Scientist: The target is a DUF424 family protein from Thermofilum sp.

Target sequence: MPVARSMQREGAMCYVKVHKVGNDTVVALCDAELLGQEILIGDRLKIRISREFYSGELIPLSSLWEYVEKATVINAFGNAVVEELARRIAAVRHAAVNLGGVLHVQLLLR

Starting binder sequence: MLTKKEIKKLVKRYYPIAKLLYENLTGEKVKETPEEFEKMMEKIVEQGPKTPLGDVFYKQLKNQ

Which way each edit shifts binding is a computed prediction, as are the structures, and no measurement has confirmed any of it. The first candidate puts histidine in place of Asn24. What happens?

Colleague: It is predicted to be neutral, so the starting design stays the running best. Asn24 sits on the binder's first helix, where it hydrogen-bonds to the target's Ser50 and packs against the target's Phe53. His24 gives up the Ser50 bond, keeps Phe53 and adds the target's Glu52. Probably the new contact roughly pays for the lost one, since an imidazole can sit against both an aromatic ring and an acid.

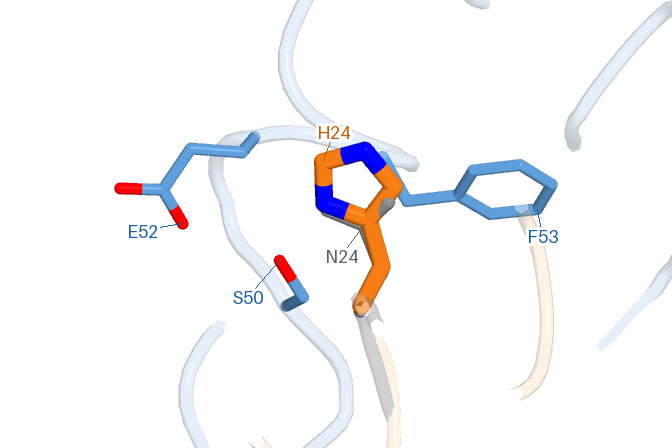
Close-up of histidine in place of Asn24, with the old side chain gray, the new one orange, and the target's Ser50, Glu52 and Phe53 blue. Throughout, dashed lines are the polar contacts of just the one model drawn; a bond that most other predictions lack is treated as absent in the text.

Scientist: The next candidate carries three edits: lysine in place of Arg13, isoleucine in place of Pro52 and arginine in place of Lys59. How does it do?

Colleague: It scores below the running best, which is unchanged. In the running best, Arg13 forms a salt bridge with the target's Asp24 and hydrogen-bonds to the backbone of the target's Arg110. Pro52, on the third helix, packs on the target's Ile41, while Lys59 lies along the target's Ala95 and Val97 and bonds to the backbone of Ala96. The candidate's own interface is not modelled reliably, so its new contacts are unknown. Two of the edits even keep the positive charge, so charge alone is unlikely to explain the drop, and no single edit can be blamed.

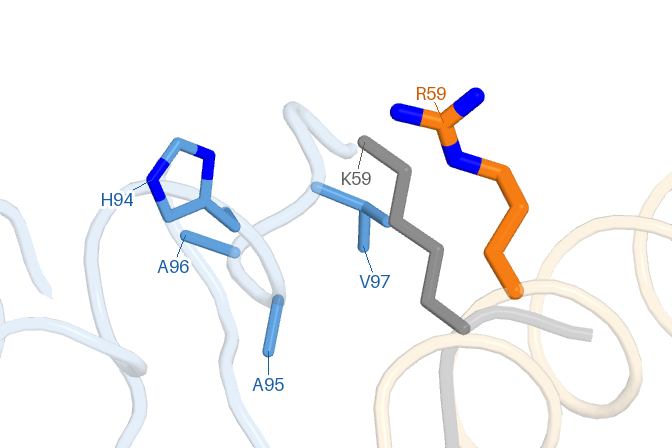
Close-up of arginine in place of Lys59, with the target's His94, Ala95, Ala96 and Val97.

Scientist: What about a single edit on the third helix, methionine in place of Leu53?

Colleague: This one is predicted to be tolerated, with no real change, and the running best stands. Leu53 packs on the target's Leu45, and Met53 does the same. Both side chains are apolar and similar in bulk, which probably makes them interchangeable here.

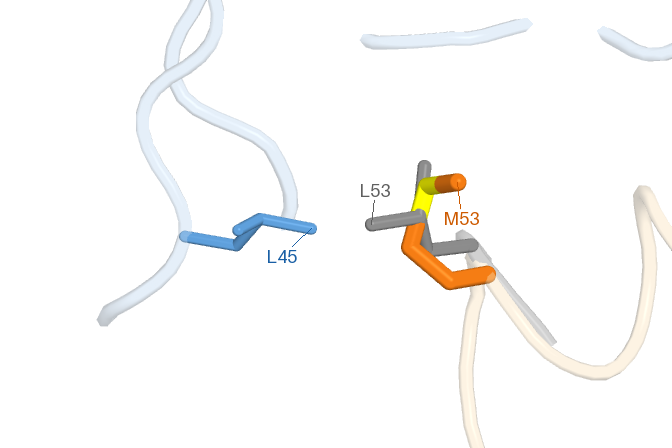
Close-up of methionine in place of Leu53, with the target's Leu45.

Scientist: Now three together: isoleucine in place of Leu25, glutamate in place of Val56 and glutamate in place of Gln60.

Colleague: The combination is predicted to weaken binding, and it is not kept. Leu25 pairs backbone to backbone with the target's Arg48. Val56 fills a patch made by the target's Val97, Leu99 and His104, and Gln60 rests on the target's Gln106. The model offers no dependable view of the replacements. A likely contributor is the charge that Glu56 would bring to a mostly apolar patch, but the three edits are not separated.

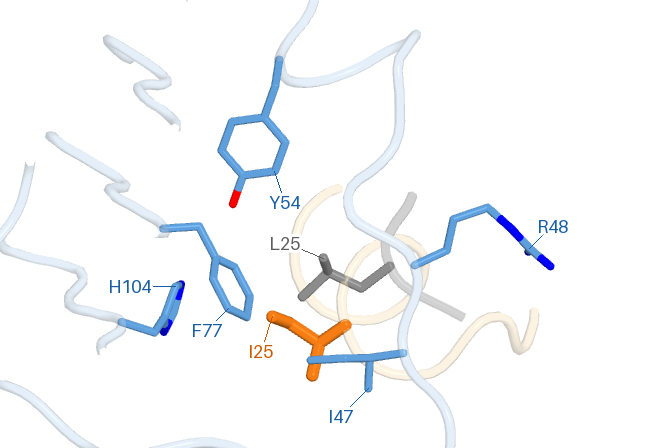
Close-up of isoleucine in place of Leu25, with the target's Ile47, Arg48, Tyr54, Phe77 and His104.

Scientist: The next candidate pairs isoleucine in place of Leu21 with methionine in place of Gln60. Where does it land?

Colleague: Far above the running best, by prediction, so it becomes the new one. Ile21 still packs on the target's Phe53, as Leu21 did. Met60 reaches further than Gln60: besides the target's Gln106, it now covers Leu107 and Leu108. Leu25 also gains the target's Tyr54, and Val56 gains Gln106, though Lys59 loses Val97 and its bond to the backbone of Ala96. The added apolar cover from Met60 is a plausible source of the gain, but the two edits arrive together.

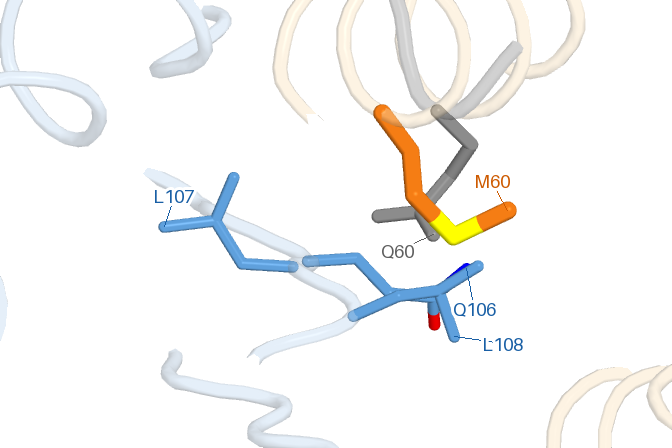
Close-up of methionine in place of Gln60, with the target's Gln106, Leu107 and Leu108.

Scientist: Working from that design, take lysine in place of Ile17, glutamine in place of Leu20 and histidine in place of Asn24.

Colleague: This trio is predicted to be strongly damaging, and the running best holds. Ile17 packs on the target's Val21, Asp24, Val26 and Val73, and Leu20 on the target's His19 and Phe53. Asn24 touches Phe53 too. What the new side chains do cannot be read from the model. Putting a charge and a polar amide where two apolar side chains were buried is the likeliest trouble, with the shares unknown.

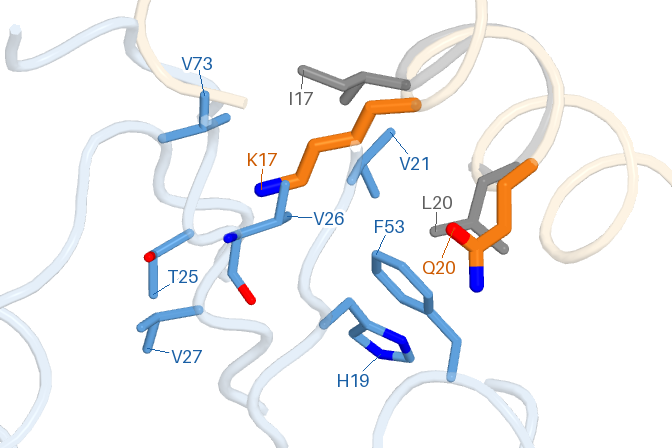
Close-up of lysine in place of Ile17 and glutamine in place of Leu20, laid onto the earlier design's pose, with the target's His19, Val21, Thr25, Val26, Val27, Phe53 and Val73.

Scientist: And phenylalanine in place of Arg13 along with threonine in place of Ile17?

Colleague: Predicted to be deleterious, again by a wide margin, so nothing carries forward. Arg13 holds its salt bridge to the target's Asp24, and Ile17 its packing against the target's valines. Phe13 cannot form a salt bridge, and Thr17 is smaller and more polar than isoleucine, so either could hurt. The modelled complex is too uncertain to say which matters more.

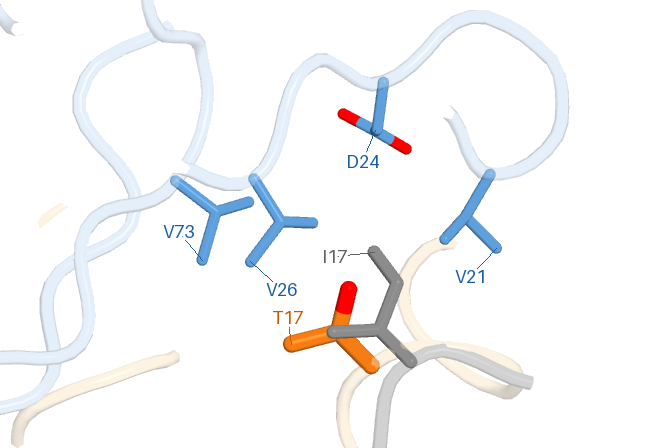
Close-up of threonine in place of Ile17, laid onto the earlier design's pose, with the target's Val21, Asp24, Val26 and Val73.

Scientist: Then consider position 13 by itself, with histidine in place of Arg13.

Colleague: It scores plainly below the running best, which stays. His13 still touches the target's Asp24 and hydrogen-bonds to it, but the salt bridge goes, along with the bond to the backbone of the target's Arg110. Elsewhere, Pro16 loses the target's Val21 and Met60 loses Leu107. Histidine is shorter than arginine and often uncharged, which probably makes it a weaker partner for an acid.

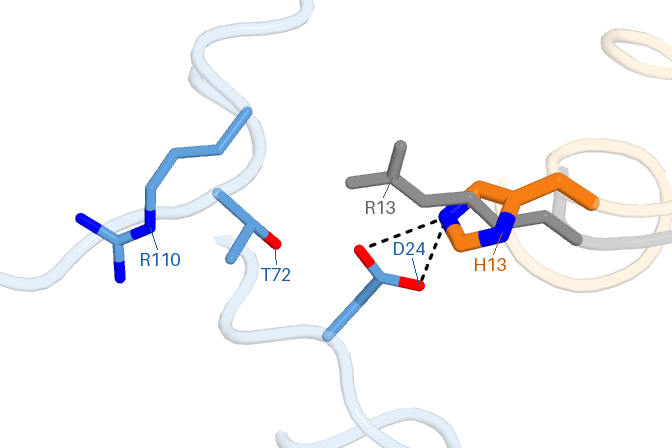
Close-up of histidine in place of Arg13, with the target's Asp24, Thr72 and Arg110.

Scientist: Next, glycine in place of Asn24, lysine in place of Pro52 and glutamate in place of Asp55.

Colleague: Binding is predicted to weaken greatly, and the candidate is dropped. Gly24 loses the packing on the target's Phe53 and has only a backbone hydrogen bond to Ser50. Lys52 shifts from the target's Ile41 to Leu45. Glu55 has no steady partner, where Asp55 only grazed Val97. Further off, Arg13 no longer packs on Asp24, Tyr14 loses its bond to Gln106, and Leu53 leaves Leu45. Glycine also tends to loosen a helix, which may contribute, but the edits cannot be told apart.

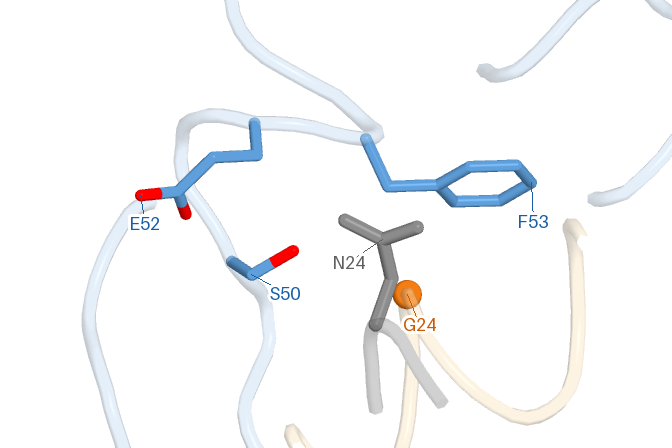
Close-up of glycine in place of Asn24, with the target's Ser50, Glu52 and Phe53.

Scientist: Here is a small, single edit: isoleucine in place of Val56.

Colleague: Small as it looks, it is predicted to be severely damaging, and the running best is unchanged. Val56 packs on the target's Val97, Leu99, His104 and Gln106. With Ile56 that packing disappears, leaving a hydrogen bond from the binder's backbone to Gln106. Tyr14, Pro52 and Leu53 also lose their contacts with the target's Gln106, Ile41 and Leu45. The space around position 56 may simply be too tight for a larger side chain.

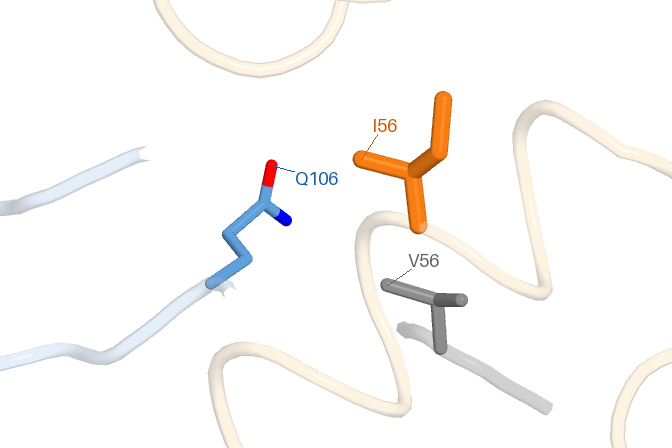
Close-up of isoleucine in place of Val56, the old binder laid onto the new pose, with the target's Gln106.

Scientist: Another triple: tyrosine in place of Arg13, lysine in place of Ile17 and serine in place of Met60.

Colleague: It falls far below the running best in the predictions and is not adopted. The edits remove the Arg13 salt bridge to the target's Asp24, the apolar contact of Ile17 with the target's valines, and the cover Met60 gives to Gln106, Leu107 and Leu108. The new interface is not resolved with any confidence. Losing charge pairing and apolar surface together probably explains much of the fall, without showing which edit costs most.

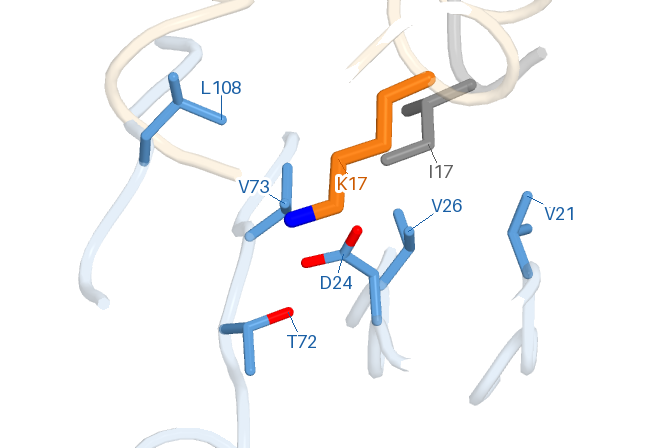
Close-up of lysine in place of Ile17, laid onto the earlier design's pose, with the target's Val21, Asp24, Val26, Thr72, Val73 and Leu108.

Scientist: Back to position 56, this time with threonine in place of Val56.

Colleague: Also predicted to be highly deleterious, so valine remains. Thr56 only brushes the target's Gln106 and loses Val97, Leu99 and His104. The same neighbors suffer as with isoleucine: Tyr14, Pro52 and Leu53 drop their contacts. Threonine is close to valine in size, so here its polar hydroxyl is the more likely problem.

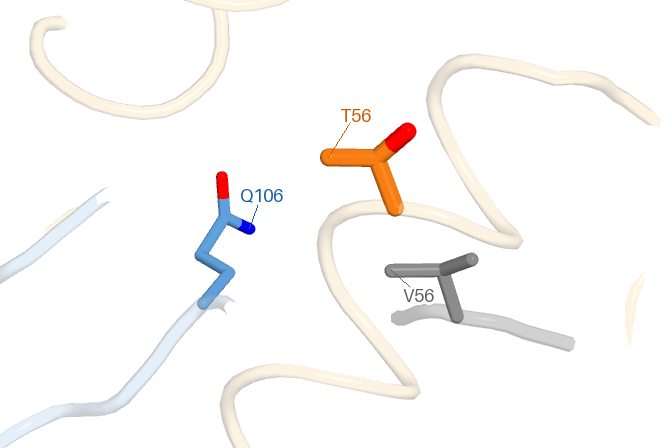
Close-up of threonine in place of Val56, the old binder laid onto the new pose, with the target's Gln106.

Scientist: What do arginine in place of Leu10, phenylalanine in place of Tyr14 and leucine in place of Lys59 do together?

Colleague: Together they are predicted to weaken binding by a large margin, and the running best stays. Arg10 loses the slight touch Leu10 had on the target's Leu108. Phe14 still packs on Leu108 but, lacking a hydroxyl, cannot keep the hydrogen bond to Gln106. Leu59 merely grazes Val97, whereas Lys59 packed on Ala95. Pro52 slides from the target's Ile41 to Leu45, Leu53 loses Leu45, and Val56 loses Val97. Asp55 gains a salt bridge with the target's Arg44, which evidently does not make up the difference.

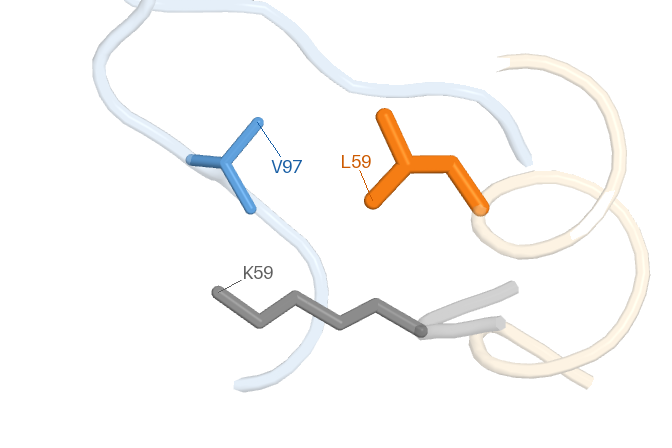
Close-up of leucine in place of Lys59, the old binder laid onto the new pose, with the target's Val97.

Scientist: Now alanine in place of Leu53, serine in place of Asp55 and arginine in place of Gln64.

Colleague: As a set, these are predicted to be neutral, and the running best is kept. Ala53 no longer reaches the target's Leu45, and Ser55 grazes Val97 just as Asp55 did. Arg64, in the closing loop, packs more firmly on the target's Leu108. Lys59 regains Val97 and the backbone of Ala96, and Asn63 picks up His94, while Val56 loses Val97 and Leu99. Gains and losses seem to balance.

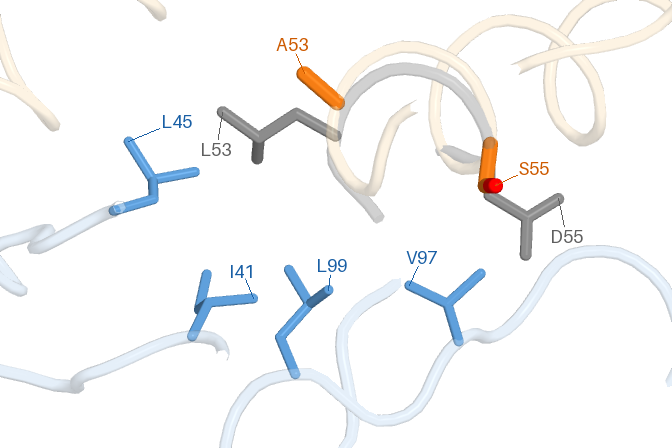
Close-up of alanine in place of Leu53 and serine in place of Asp55, with the target's Ile41, Leu45, Val97 and Leu99.

Scientist: How about a lone glutamate in place of Leu25?

Colleague: It is predicted to be very damaging, so Leu25 stays. Leu25 packs on the target's Ile47 and Tyr54. Glu25 keeps the backbone pairing with Arg48 and even gains hydrogen bonds to the target's Tyr54, Asn75 and His104, but the apolar packing is gone. Tyr14, Pro52 and Leu53 lose contacts as well. Burying a charge probably costs more than those new bonds return.

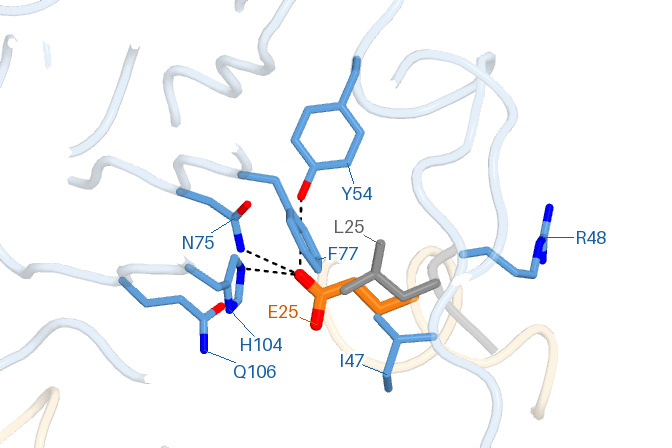
Close-up of glutamate in place of Leu25, with the target's Ile47, Arg48, Tyr54, Asn75, Phe77, His104 and Gln106.

Scientist: The next candidate has phenylalanine in place of Ile21, lysine in place of Glu28 and alanine in place of Lys62.

Colleague: This one scores plainly above the running best and replaces it. Phe21 keeps the target's Phe53 and adds Asn75 and His104. Lys28 just grazes the target's Leu45, and position 62 has no contact before or after. Leu25 gains Phe53 and Phe77, while Tyr14 loses Leu108. The larger aromatic ring at 21 probably helps by covering more of the target, though the other two edits may contribute.

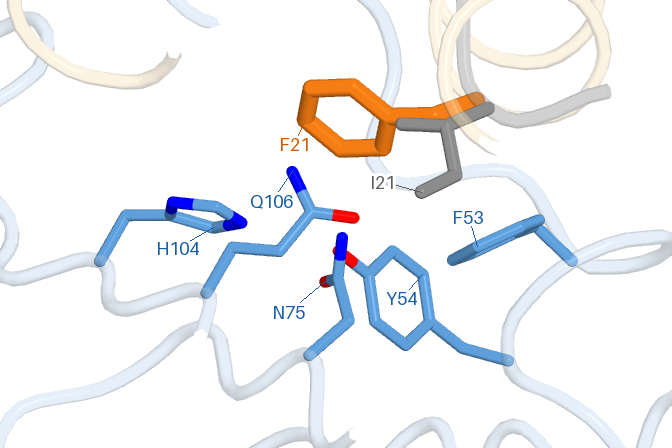
Close-up of phenylalanine in place of Ile21, with the target's Phe53, Tyr54, Asn75, His104 and Gln106.

Scientist: From there, leucine in place of Ala18?

Colleague: That edit is predicted to be advantageous, a plain gain, and it becomes the running best. Oddly, neither Ala18 nor Leu18 touches the target. Around it, Tyr14 regains Leu108, Ile17 regains Val73, and Phe21 adds Val26, but Arg13 loses all its contacts with the target's Asp24 and Arg110. The contacts do not clearly explain the gain; an effect within the binder itself is possible.

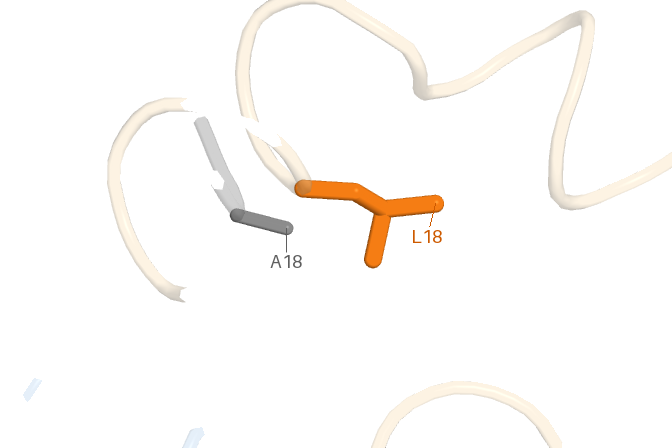
Close-up of leucine in place of Ala18, with no target residue close enough to be drawn.

Scientist: And asparagine in place of Leu25, glutamine in place of Asp55 and glutamine in place of Lys59?

Colleague: The trio is predicted to be deleterious, a plain step down, and is not kept. Asn25 hydrogen-bonds to the target's Ser50 but gives up the packing on Ile47. Gln55 still packs on Val97, and Gln59 on Ala95. Arg13 recovers its salt bridge to Asp24, yet Tyr14, Ile17 and Phe21 lose Leu108, Val73 and Val26. Swapping an apolar side chain for a polar one at 25 is a likely cost, though it is not isolated.

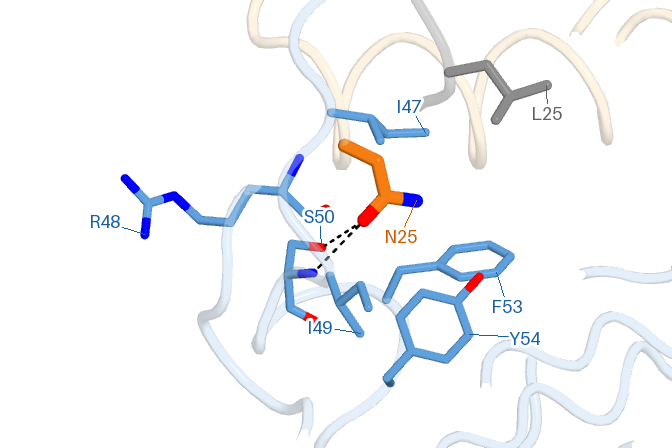
Close-up of asparagine in place of Leu25, the old binder laid onto the new pose, with the target's Ile47, Arg48, Ile49, Ser50, Phe53 and Tyr54.

Scientist: So which design finishes on top?

Colleague: The one with Leu18, Phe21, Lys28, Met60 and Ala62. It is predicted to bind far better than the starting design, and its modelled interface is a confident one.

Final binder sequence: MLTKKEIKKLVKRYYPILKLFYENLTGKKVKETPEEFEKMMEKIVEQGPKTPLGDVFYKMLANQ

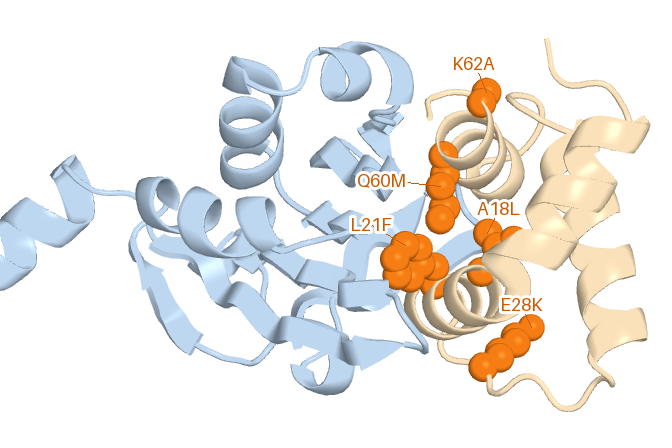
The whole final complex, with the target pale blue, the binder pale orange, and the side chains that differ from the start shown as orange spheres.

Scientist: What does this target want from a binder, then?

Colleague: The predictions favor an apolar face on two helices. On the first, Ile17, Leu20, Phe21 and Leu25 cover the target's valines, Phe53 and Ile47. On the third, Val56 and Met60 cover Val97, Leu99 and the strand around Gln106 and Leu108.

The firmest lesson is at 56: isoleucine and threonine each fail badly alone, so the position favors valine's exact size and an apolar surface. Position 25 favors leucine; glutamate alone is heavily penalized despite its new hydrogen bonds. Position 17 looks apolar too, since every candidate with lysine or threonine there drops sharply, but always alongside other edits. A broad aromatic at 21 and a long, flexible apolar side chain at 60 appear in improved designs, also in company.

Arg13 is subtler. Histidine alone is worse, yet the final model shows no contact between Arg13 and Asp24, so arginine is the safer choice without its salt bridge being essential. Position 53 is forgiving: methionine is neutral, and so is a set containing alanine. Asn24 accepts histidine in the starting design, while glycine appears only in a poor combination. Leu18 helps without touching the target, so positions off the interface deserve attention too.

What to avoid, on these predictions, is charge or polarity in the apolar core, extra bulk at 56, and trusting a new hydrogen bond to repay lost packing.